Target, a DUF2750 domain-containing protein from Bacteroidota: MFKNHIDIKLKHEKFVKKVCETNLVYGLENADGFATSSSNDLEDEDGEPIGIICFWSEKALANSCIKNGWEEYEPTEINLAKFIENWCIGIDNDELLVGTNFDHNMFGYEIEGYELILELIDELKKNNKELDFEKFENLEDLETQIRGAME

Starting binder, a nanobody (VHH): QVQLVETGGGLVQAGGSLRLSCAASGSGFRSYSIGWFRQAPGKEREFVATITAGRGYRYYADSVKGRFTISRDNGKNMVYLQMHSLKPEDTAIYYCAATLERITIDPEDFAYWGQGTQVTVSS

In silico complex, binder last:
């Protein structure tokens, strides 16, 4: 059973809206890379929990999670275009999940990287915004390629 | 739009095994996450297991975890529920269902349902 599903879903919706407003995403990073977790619900074919890389829409939310093994991590600011091109695509290709706005108990929304990109595109289009990508011409090009890769 | 047909139900003794199949026809099977639900007489429909579109990530109800395995074969438009160590309380009509929501266990999120297959576990 998915605990606190409605609350988690609302925090995810705030993530999407906020990052599309500010163009900023926050992770927790140390010398070895970004902080990871394991899915509370989802397993792979072998019964192992799916790995998660966590991100936050606000620095304060990320800071609230610095404890219980993450004490040596620091908030790292990521531009939204780079978050999409490097992290969302890379996480999906590595068969991991994105965790959005996890709370201090490490409960939060779990989403596939490509699916998160589609949600971000929809929000950006609603706001009449574009982003400058290195690897894609515009949001339409990105959407076409992501939908193609998901098939 | 997808159409679903379950097969593989039957009568089995406690401790036994069954494999249920869910055959999908129509368009877009690969885009659907597929869930198995069950309903015993006089009870509400209960979530059993789900497998996501795309990567095929799996989630199980606590009551079946370790005993049931969900899998899919997108080449054949099939989803399977392998059931082991069956108990009398597993007796129910089993339904497969499809949703465009990637990750959900709520039956209200599933738009397409099969007609069901009966599983009866005798003691």
């Amino acid at each position: 059973m998915f605990k606190n599903h409605i609350d988690i879903k609302l925090k995810h919706e705030k993530f999407v809206k906020k990052v599309c407003e500010t163009n900023l995403v926050y992770g927790l990073e140390n010398a070895d890379g970004f902080a990871t977790s394991s899915s509370n619900d989802l397993e792979d074919e072998d019964g192992e929990p799916i790995g998660i890389i966590c991100f936050w829409s606000e620095k304060a939310l990320a800071n609230s999670c610095i404890k219980n093994g993450w004490e040596e991590y620091e908030p790292t600011e990521i531009n939204l275009a780079k978050f999409i091109e490097n992290w969302c695509i890379g996480i999906d290709n590595d068969e991991l999940l994105v965790g959005t706005n996890f709370d201090h108990n490490m409960f939060g929304y779990e989403i596939e990287g490509y699916e998160l990109i589609l949600e971000l595109i929809d929000e950006l289009k609603k706001n009449n915004k574009e982003l400058d990508f290195e690897k894609f011409e515009n949001l339409e090009d990105l959407e076409t390629q992501i939908r193609g890769a998901m098939e | 739009q997808v159409q679903l047909v379950e097969t593989g139900g039957g009568l089995v003794q406690a401790g036994g095994s069954l494999r249920l199949s869910c055959a999908a026809s129509g368009s877009g099977f690969r885009s659907y996450s597929i869930g198995w639900f069950r309903q015993a007489p006089g009870k509400e429909r209960e979530f059993v297991a789900t497998i996501t579109a795309g990567r095929g990530y799996r989630y199980y109800a606590d009551s079946v975890k370790g005993r049931f395995t969900i899998s899919r074969d997108n080449g054949k438009n099939m989803v399977y529920l392998q059931m082991h160590s069956l108990k009398p309380e597993d007796t129910a009509i089993y339904y497969c269902a499809a949703t465009l929501e990637r990750i959900t266990i709520d039956p209200e999120d599933f738009a397409y349902w099969g007609q069901g297959t009966q599983v009866t576990v005798s003691s």

The site was strongly acidic, with the target's D41, E43, D92, E95, E112 and E115 lying alongside its hydrophobic L42, I50 and L97. From the binder's CDR2, Y57 rested on those hydrophobic residues and R55 paired with target D92 and E95. From CDR3, R102 paired with target E112 and E115. Residues are numbered sequentially along each chain, not by an antibody scheme. All structures and changes in binding were computed rather than measured.

## Step 1: Y57→T

The CDR2 mutation Y57→T ranked far worse than the starting design. Tyrosine had lain against target L42, I50, L97 and E112 and hydrogen-bonded to the backbone of E95. With threonine, the binder could not be placed reliably. The short, branched side chain probably could not reach across this patch, and Y57 stayed.

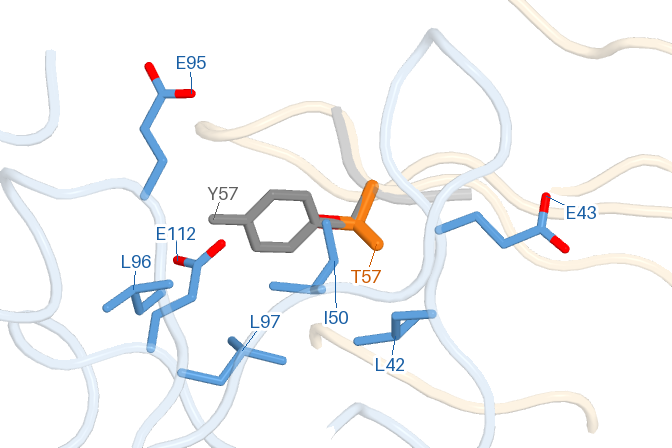
Y57→T, laid onto the earlier design's pose near target L42, I50, E95 and L97, with the old side chain gray, the new one orange and target residues blue. Each close-up shows one of several predicted models, with close polar atoms joined by dashes; the text follows the consensus of the predictions, so the two can differ.

## Step 2: E101→R

With E101→R in CDR3, predicted affinity rose. Glutamate had made no stable contact, and arginine only grazed target Y109 and E115, but the binder's neighboring R102 gained backbone-mediated hydrogen bonds with target E115 and M150. Replacing a negative charge with a positive one likely suited the acidic surface. This variant became the working design.

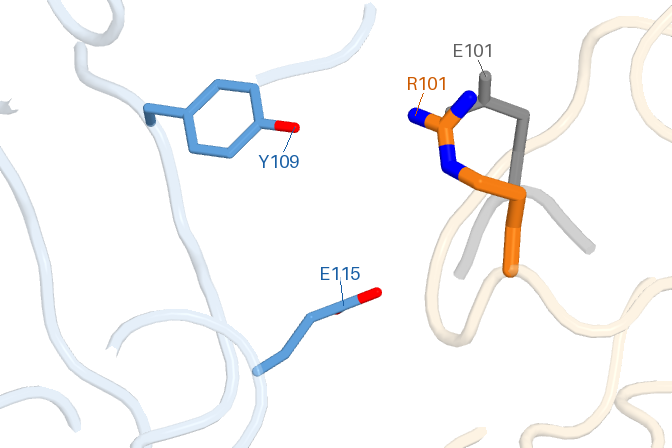
E101→R beside target Y109 and E115.

## Step 3: Y57→Q and Y59→H

Together, Y57→Q and Y59→H ranked about level with the working design and were not kept. Glutamine still touched target I50 but lost L97 and the hydrogen bond to E95, while histidine held target D41 but not F2. Binder R55 traded its salt bridge with target E95 for hydrogen bonds to the backbone of E95 and L96, perhaps offsetting the losses. An aromatic ring at position 57 was apparently dispensable in this setting.

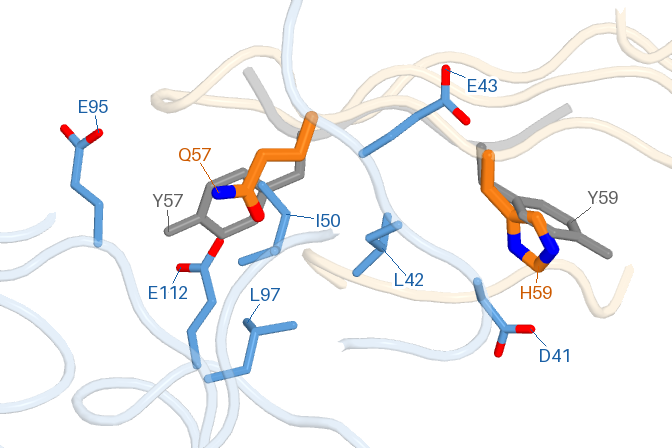
Y57→Q and Y59→H among target D41, I50, E95 and L97.

## Step 4: Y57→T

Tried again with R101 present, Y57→T was predicted to diminish binding sharply and was dropped. Tyrosine had engaged target I50, L97 and the E95 backbone, whereas threonine again left the binding mode uncertain. Since the longer glutamine had been tolerated, reach or shape seemed a likelier problem than polarity.

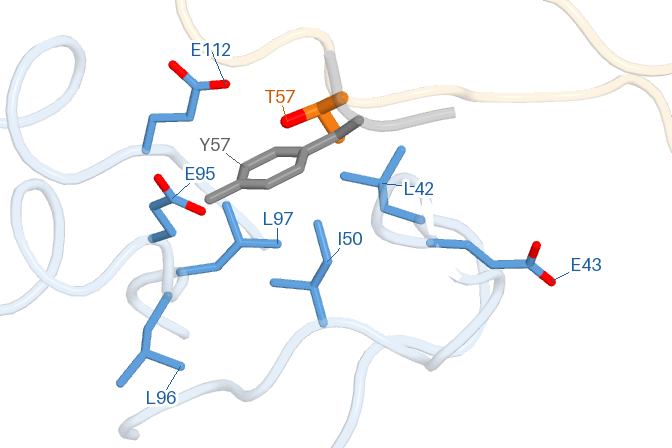
Y57→T near target I50, E95 and L97.

## Step 5: S31→N and I103→W

Combining S31→N in CDR1 with I103→W in CDR3 gave a much poorer predicted binder, which was discarded. Either residue at position 31 merely brushed target E151. Isoleucine had fitted against target M1, F2 and L42, while tryptophan lay on D41 and L42. Binder K65 also lost its salt bridge to target E43, although binder R102 gained one to E115. The bulky ring may have disturbed the fit, but neither mutation was tested alone.

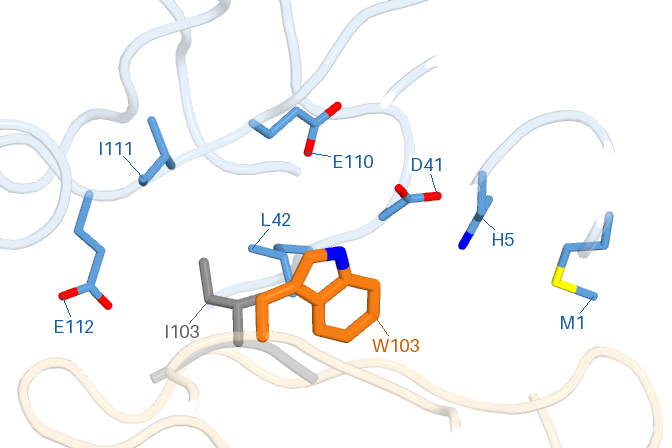
I103→W with target M1, D41 and L42.

## Step 6: Y59→K

Y59→K left predicted affinity essentially unchanged. Tyrosine had contacted target F2 and D41. Lysine added a salt bridge to D41 but let go of F2, as did the binder's I103 and I105. The new charge pair may have balanced the lost packing, and the working design kept Y59.

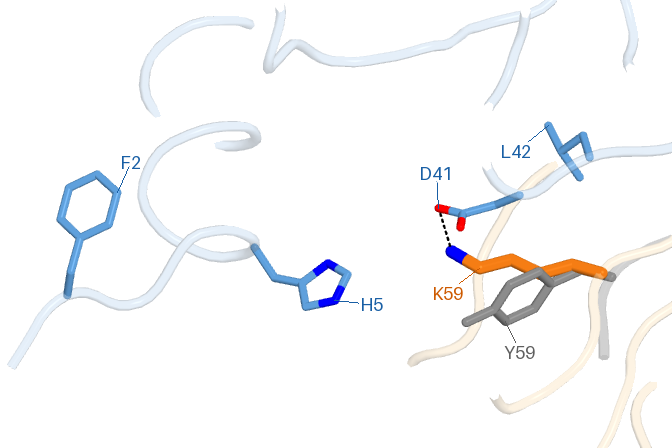
Y59→K next to target F2 and D41.

## Step 7: R55→L

The predicted effect of R55→L was strongly negative, so arginine remained. It had formed salt bridges with target D92 and E95 and a hydrogen bond to the D92 backbone. Leucine preserved only the packing against E95, presumably leaving those acidic groups without a polar partner.

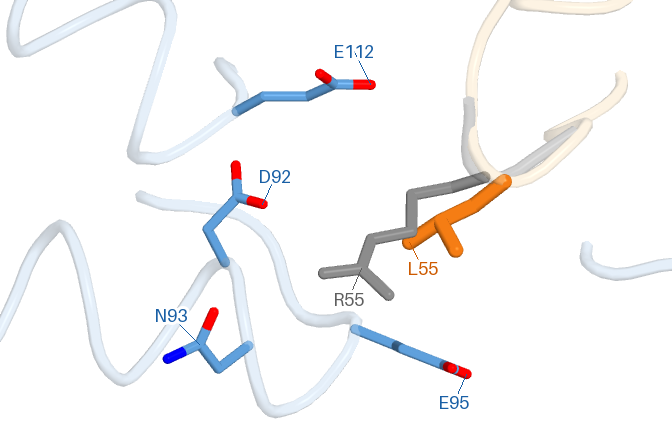
R55→L facing target D92 and E95.

## Step 8: R58→K and R101→L

Predicted affinity fell steeply with R58→K and R101→L, and both were rejected. R58 had shared a backbone hydrogen bond with target E43 and leaned on E45, while R101 had lightly touched target Y109 and E115. The variant gave no dependable complex, so contacts could not show which mutation mattered. Losing the positive charge at 101 was one plausible contributor.

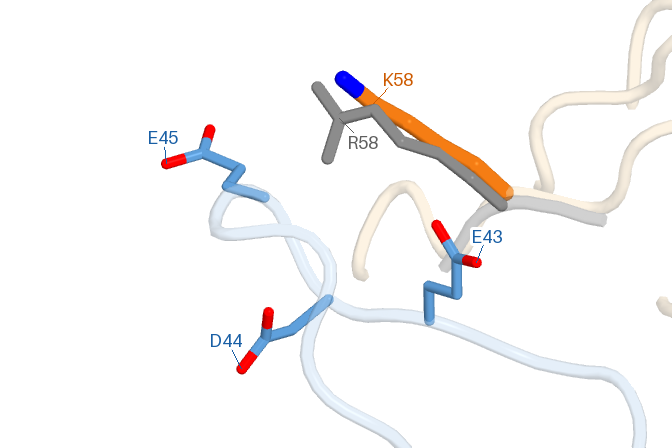
R58→K alongside target E43, D44 and E45.

## Step 9: Y59→W

Y59→W was predicted to boost binding. Where tyrosine had met target F2 and D41, tryptophan covered D41 and L42. Binder I103 and I105 lost contact with target F2, as they had with histidine or lysine at this position. The broad indole ring on hydrophobic L42 may have supplied what those side chains could not. W59 joined R101 in the working design.

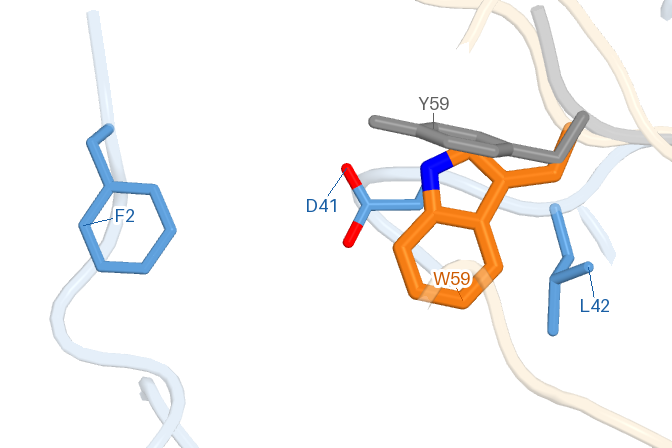
Y59→W with target F2, D41 and L42.

## Step 10: Y57→W

The predicted effect of Y57→W was neutral. Tryptophan kept target I50 and L97 and spread over D44, E95 and E112, but gave up tyrosine's hydrogen bond to the E95 backbone. Wider packing, largely on acidic residues, seemed only to compensate for that loss. Y57 was retained.

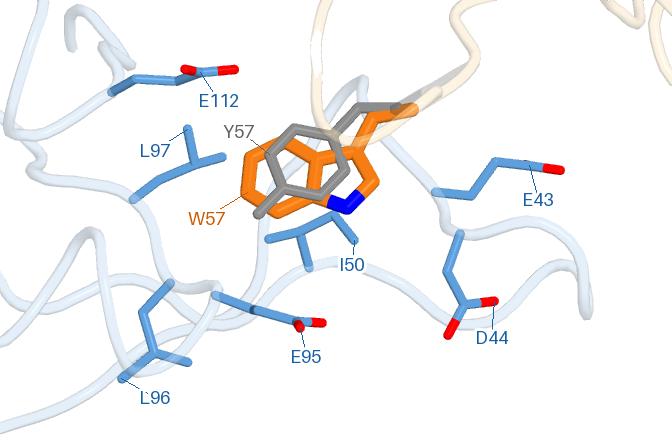
Y57→W among target D44, I50, E95, L97 and E112.

## Step 11: W59→V and R102→M

The pair W59→V and R102→M ranked far worse and was set aside. W59 had covered target D41 and L42, and R102 had engaged target E112, E115 and M150. No trustworthy arrangement emerged for the variant. Shrinking one side chain and neutralizing the other could have weakened the contacts of both loops at once.

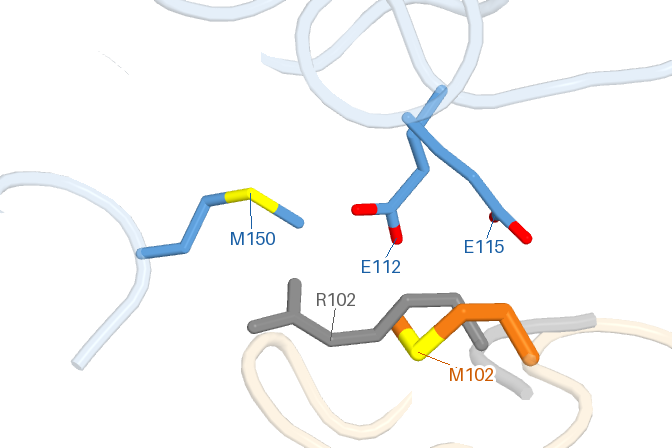
R102→M near target E112, E115 and M150.

## Step 12: A111→D

A111→D in CDR3 ranked about the same as the working design and was not adopted. Neither alanine nor aspartate made lasting contact with the target, which probably explained why an extra negative charge was tolerated.

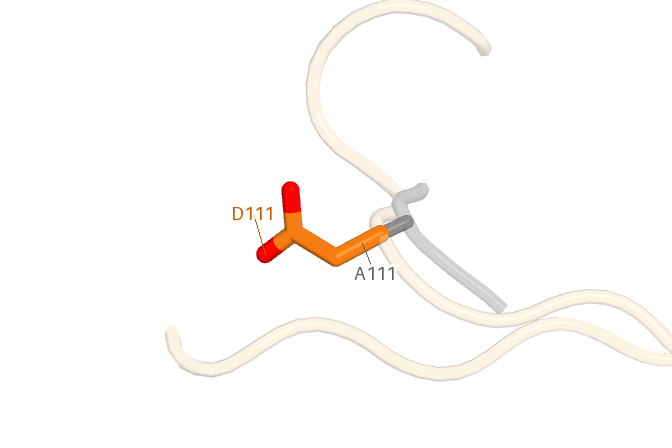
A111→D, with no target residue close enough to be drawn.

## Step 13: A53→R

A53→R in CDR2 made a poorer predicted binder. Alanine had scarcely reached target E112, whereas arginine formed a salt bridge with E115. However, binder W59 lost target L42, and binder R101 lost a hydrogen bond it had by then formed with target Y109 and came near the like-charged target K9. These disturbances seemed to outweigh the new charge pair, and A53 stayed.

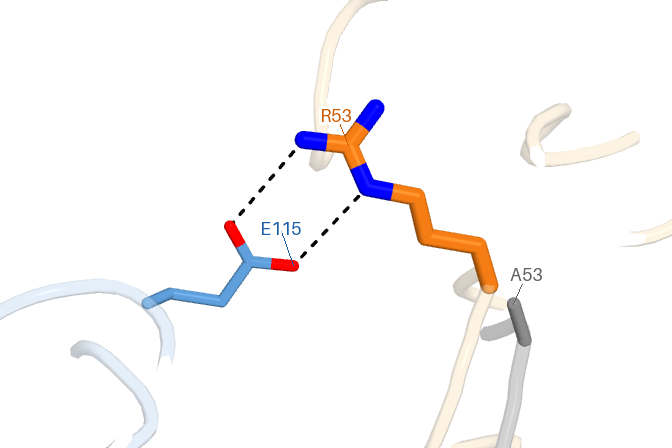
A53→R beside target E115.

## Step 14: R55→I and R101→K

With R55→I and R101→K, predicted affinity fell sharply, and neither was carried forward. Isoleucine, like leucine, touched target E95 but lost the salt bridges and the hydrogen bond to the D92 backbone. Lysine kept the hydrogen bond to target Y109 but sat near the positive target K9. The parallel with R55→L pointed to position 55, though lysine may have added to the cost.

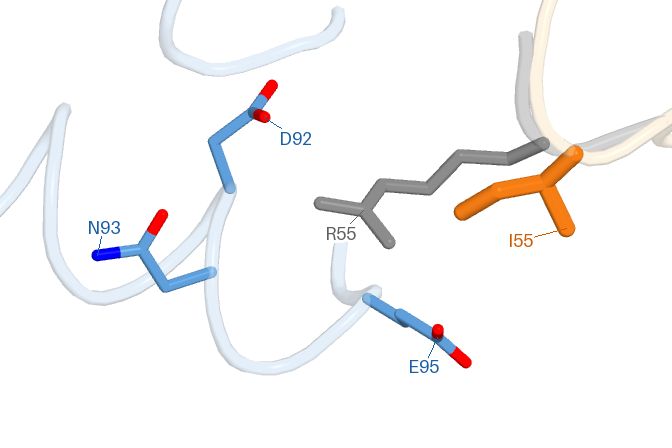
R55→I facing target D92, N93 and E95.

## Step 15: R55→H and D109→E

R55→H together with D109→E ranked better, and both entered the working design. Histidine gave up arginine's salt bridges but hydrogen-bonded to both the side chain and backbone of target D92, nestling against D92 and E95. It thus supplied polar contacts that leucine and isoleucine could not. In CDR3, D109 had lacked a steady partner, while the longer glutamate formed a salt bridge with target K9. Either mutation, or both, could have produced the gain.

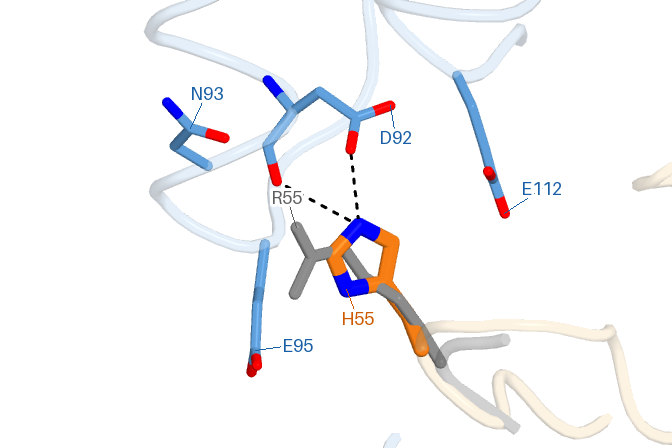
R55→H with target D92, N93, E95 and E112.

## Step 16: R102→M

On its own, R102→M was predicted to diminish binding and was not kept. Arginine had stretched over target E112, E115 and M150, with a salt bridge to the first and hydrogen bonds to the others. Methionine only skimmed E115, suggesting that length without charge or polar groups was insufficient. The decline was smaller than in step 11, hinting that W59→V had also contributed there, although the working design had since changed.

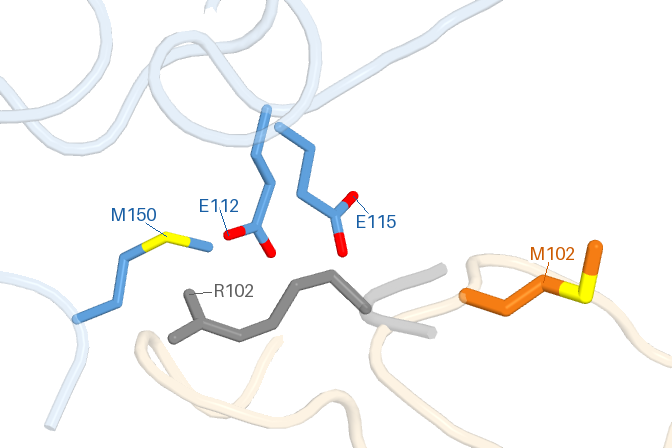
R102→M beside target E112, E115 and M150.

## The resulting design

The best design came from step 15. It carried R55→H, Y59→W, E101→R and D109→E, ranked far better than the start, and had a confidently predicted interface.

Final sequence: QVQLVETGGGLVQAGGSLRLSCAASGSGFRSYSIGWFRQAPGKEREFVATITAGHGYRWYADSVKGRFTISRDNGKNMVYLQMHSLKPEDTAIYYCAATLRRITIDPEEFAYWGQGTQVTVSS

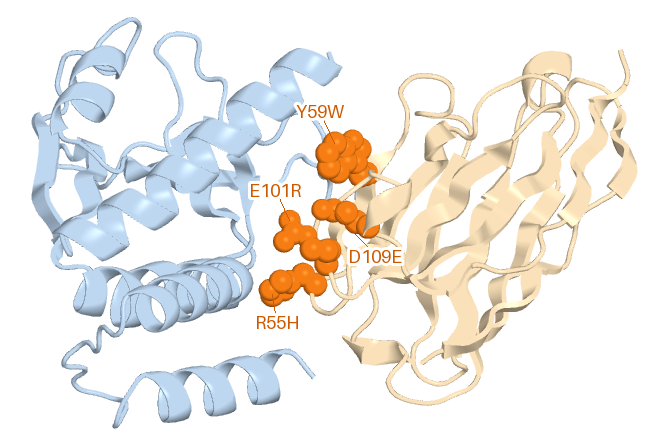
The whole final complex, with the target pale blue, the binder pale orange and side chains that differ from the start shown as orange spheres.

In CDR2, the predictions favored a hydrogen-bond donor at 55, histidine or arginine, facing target D92 and E95. They also favored a side chain at 57 long enough to reach target I50, and tryptophan at 59 over target D41 and L42, while R58 held target E43 through its backbone. In CDR3, they favored arginines at 101 and 102 against target E112, E115 and E119, with I103 on target L42. Glutamate at 109 may have helped by pairing with target K9.

The choices to avoid were threonine at 57, aliphatic residues at 55, methionine at 102, arginine at 53 and possibly tryptophan at 103. On this acidic target, added positive charge appeared to improve predicted binding only where it left the neighboring contacts intact.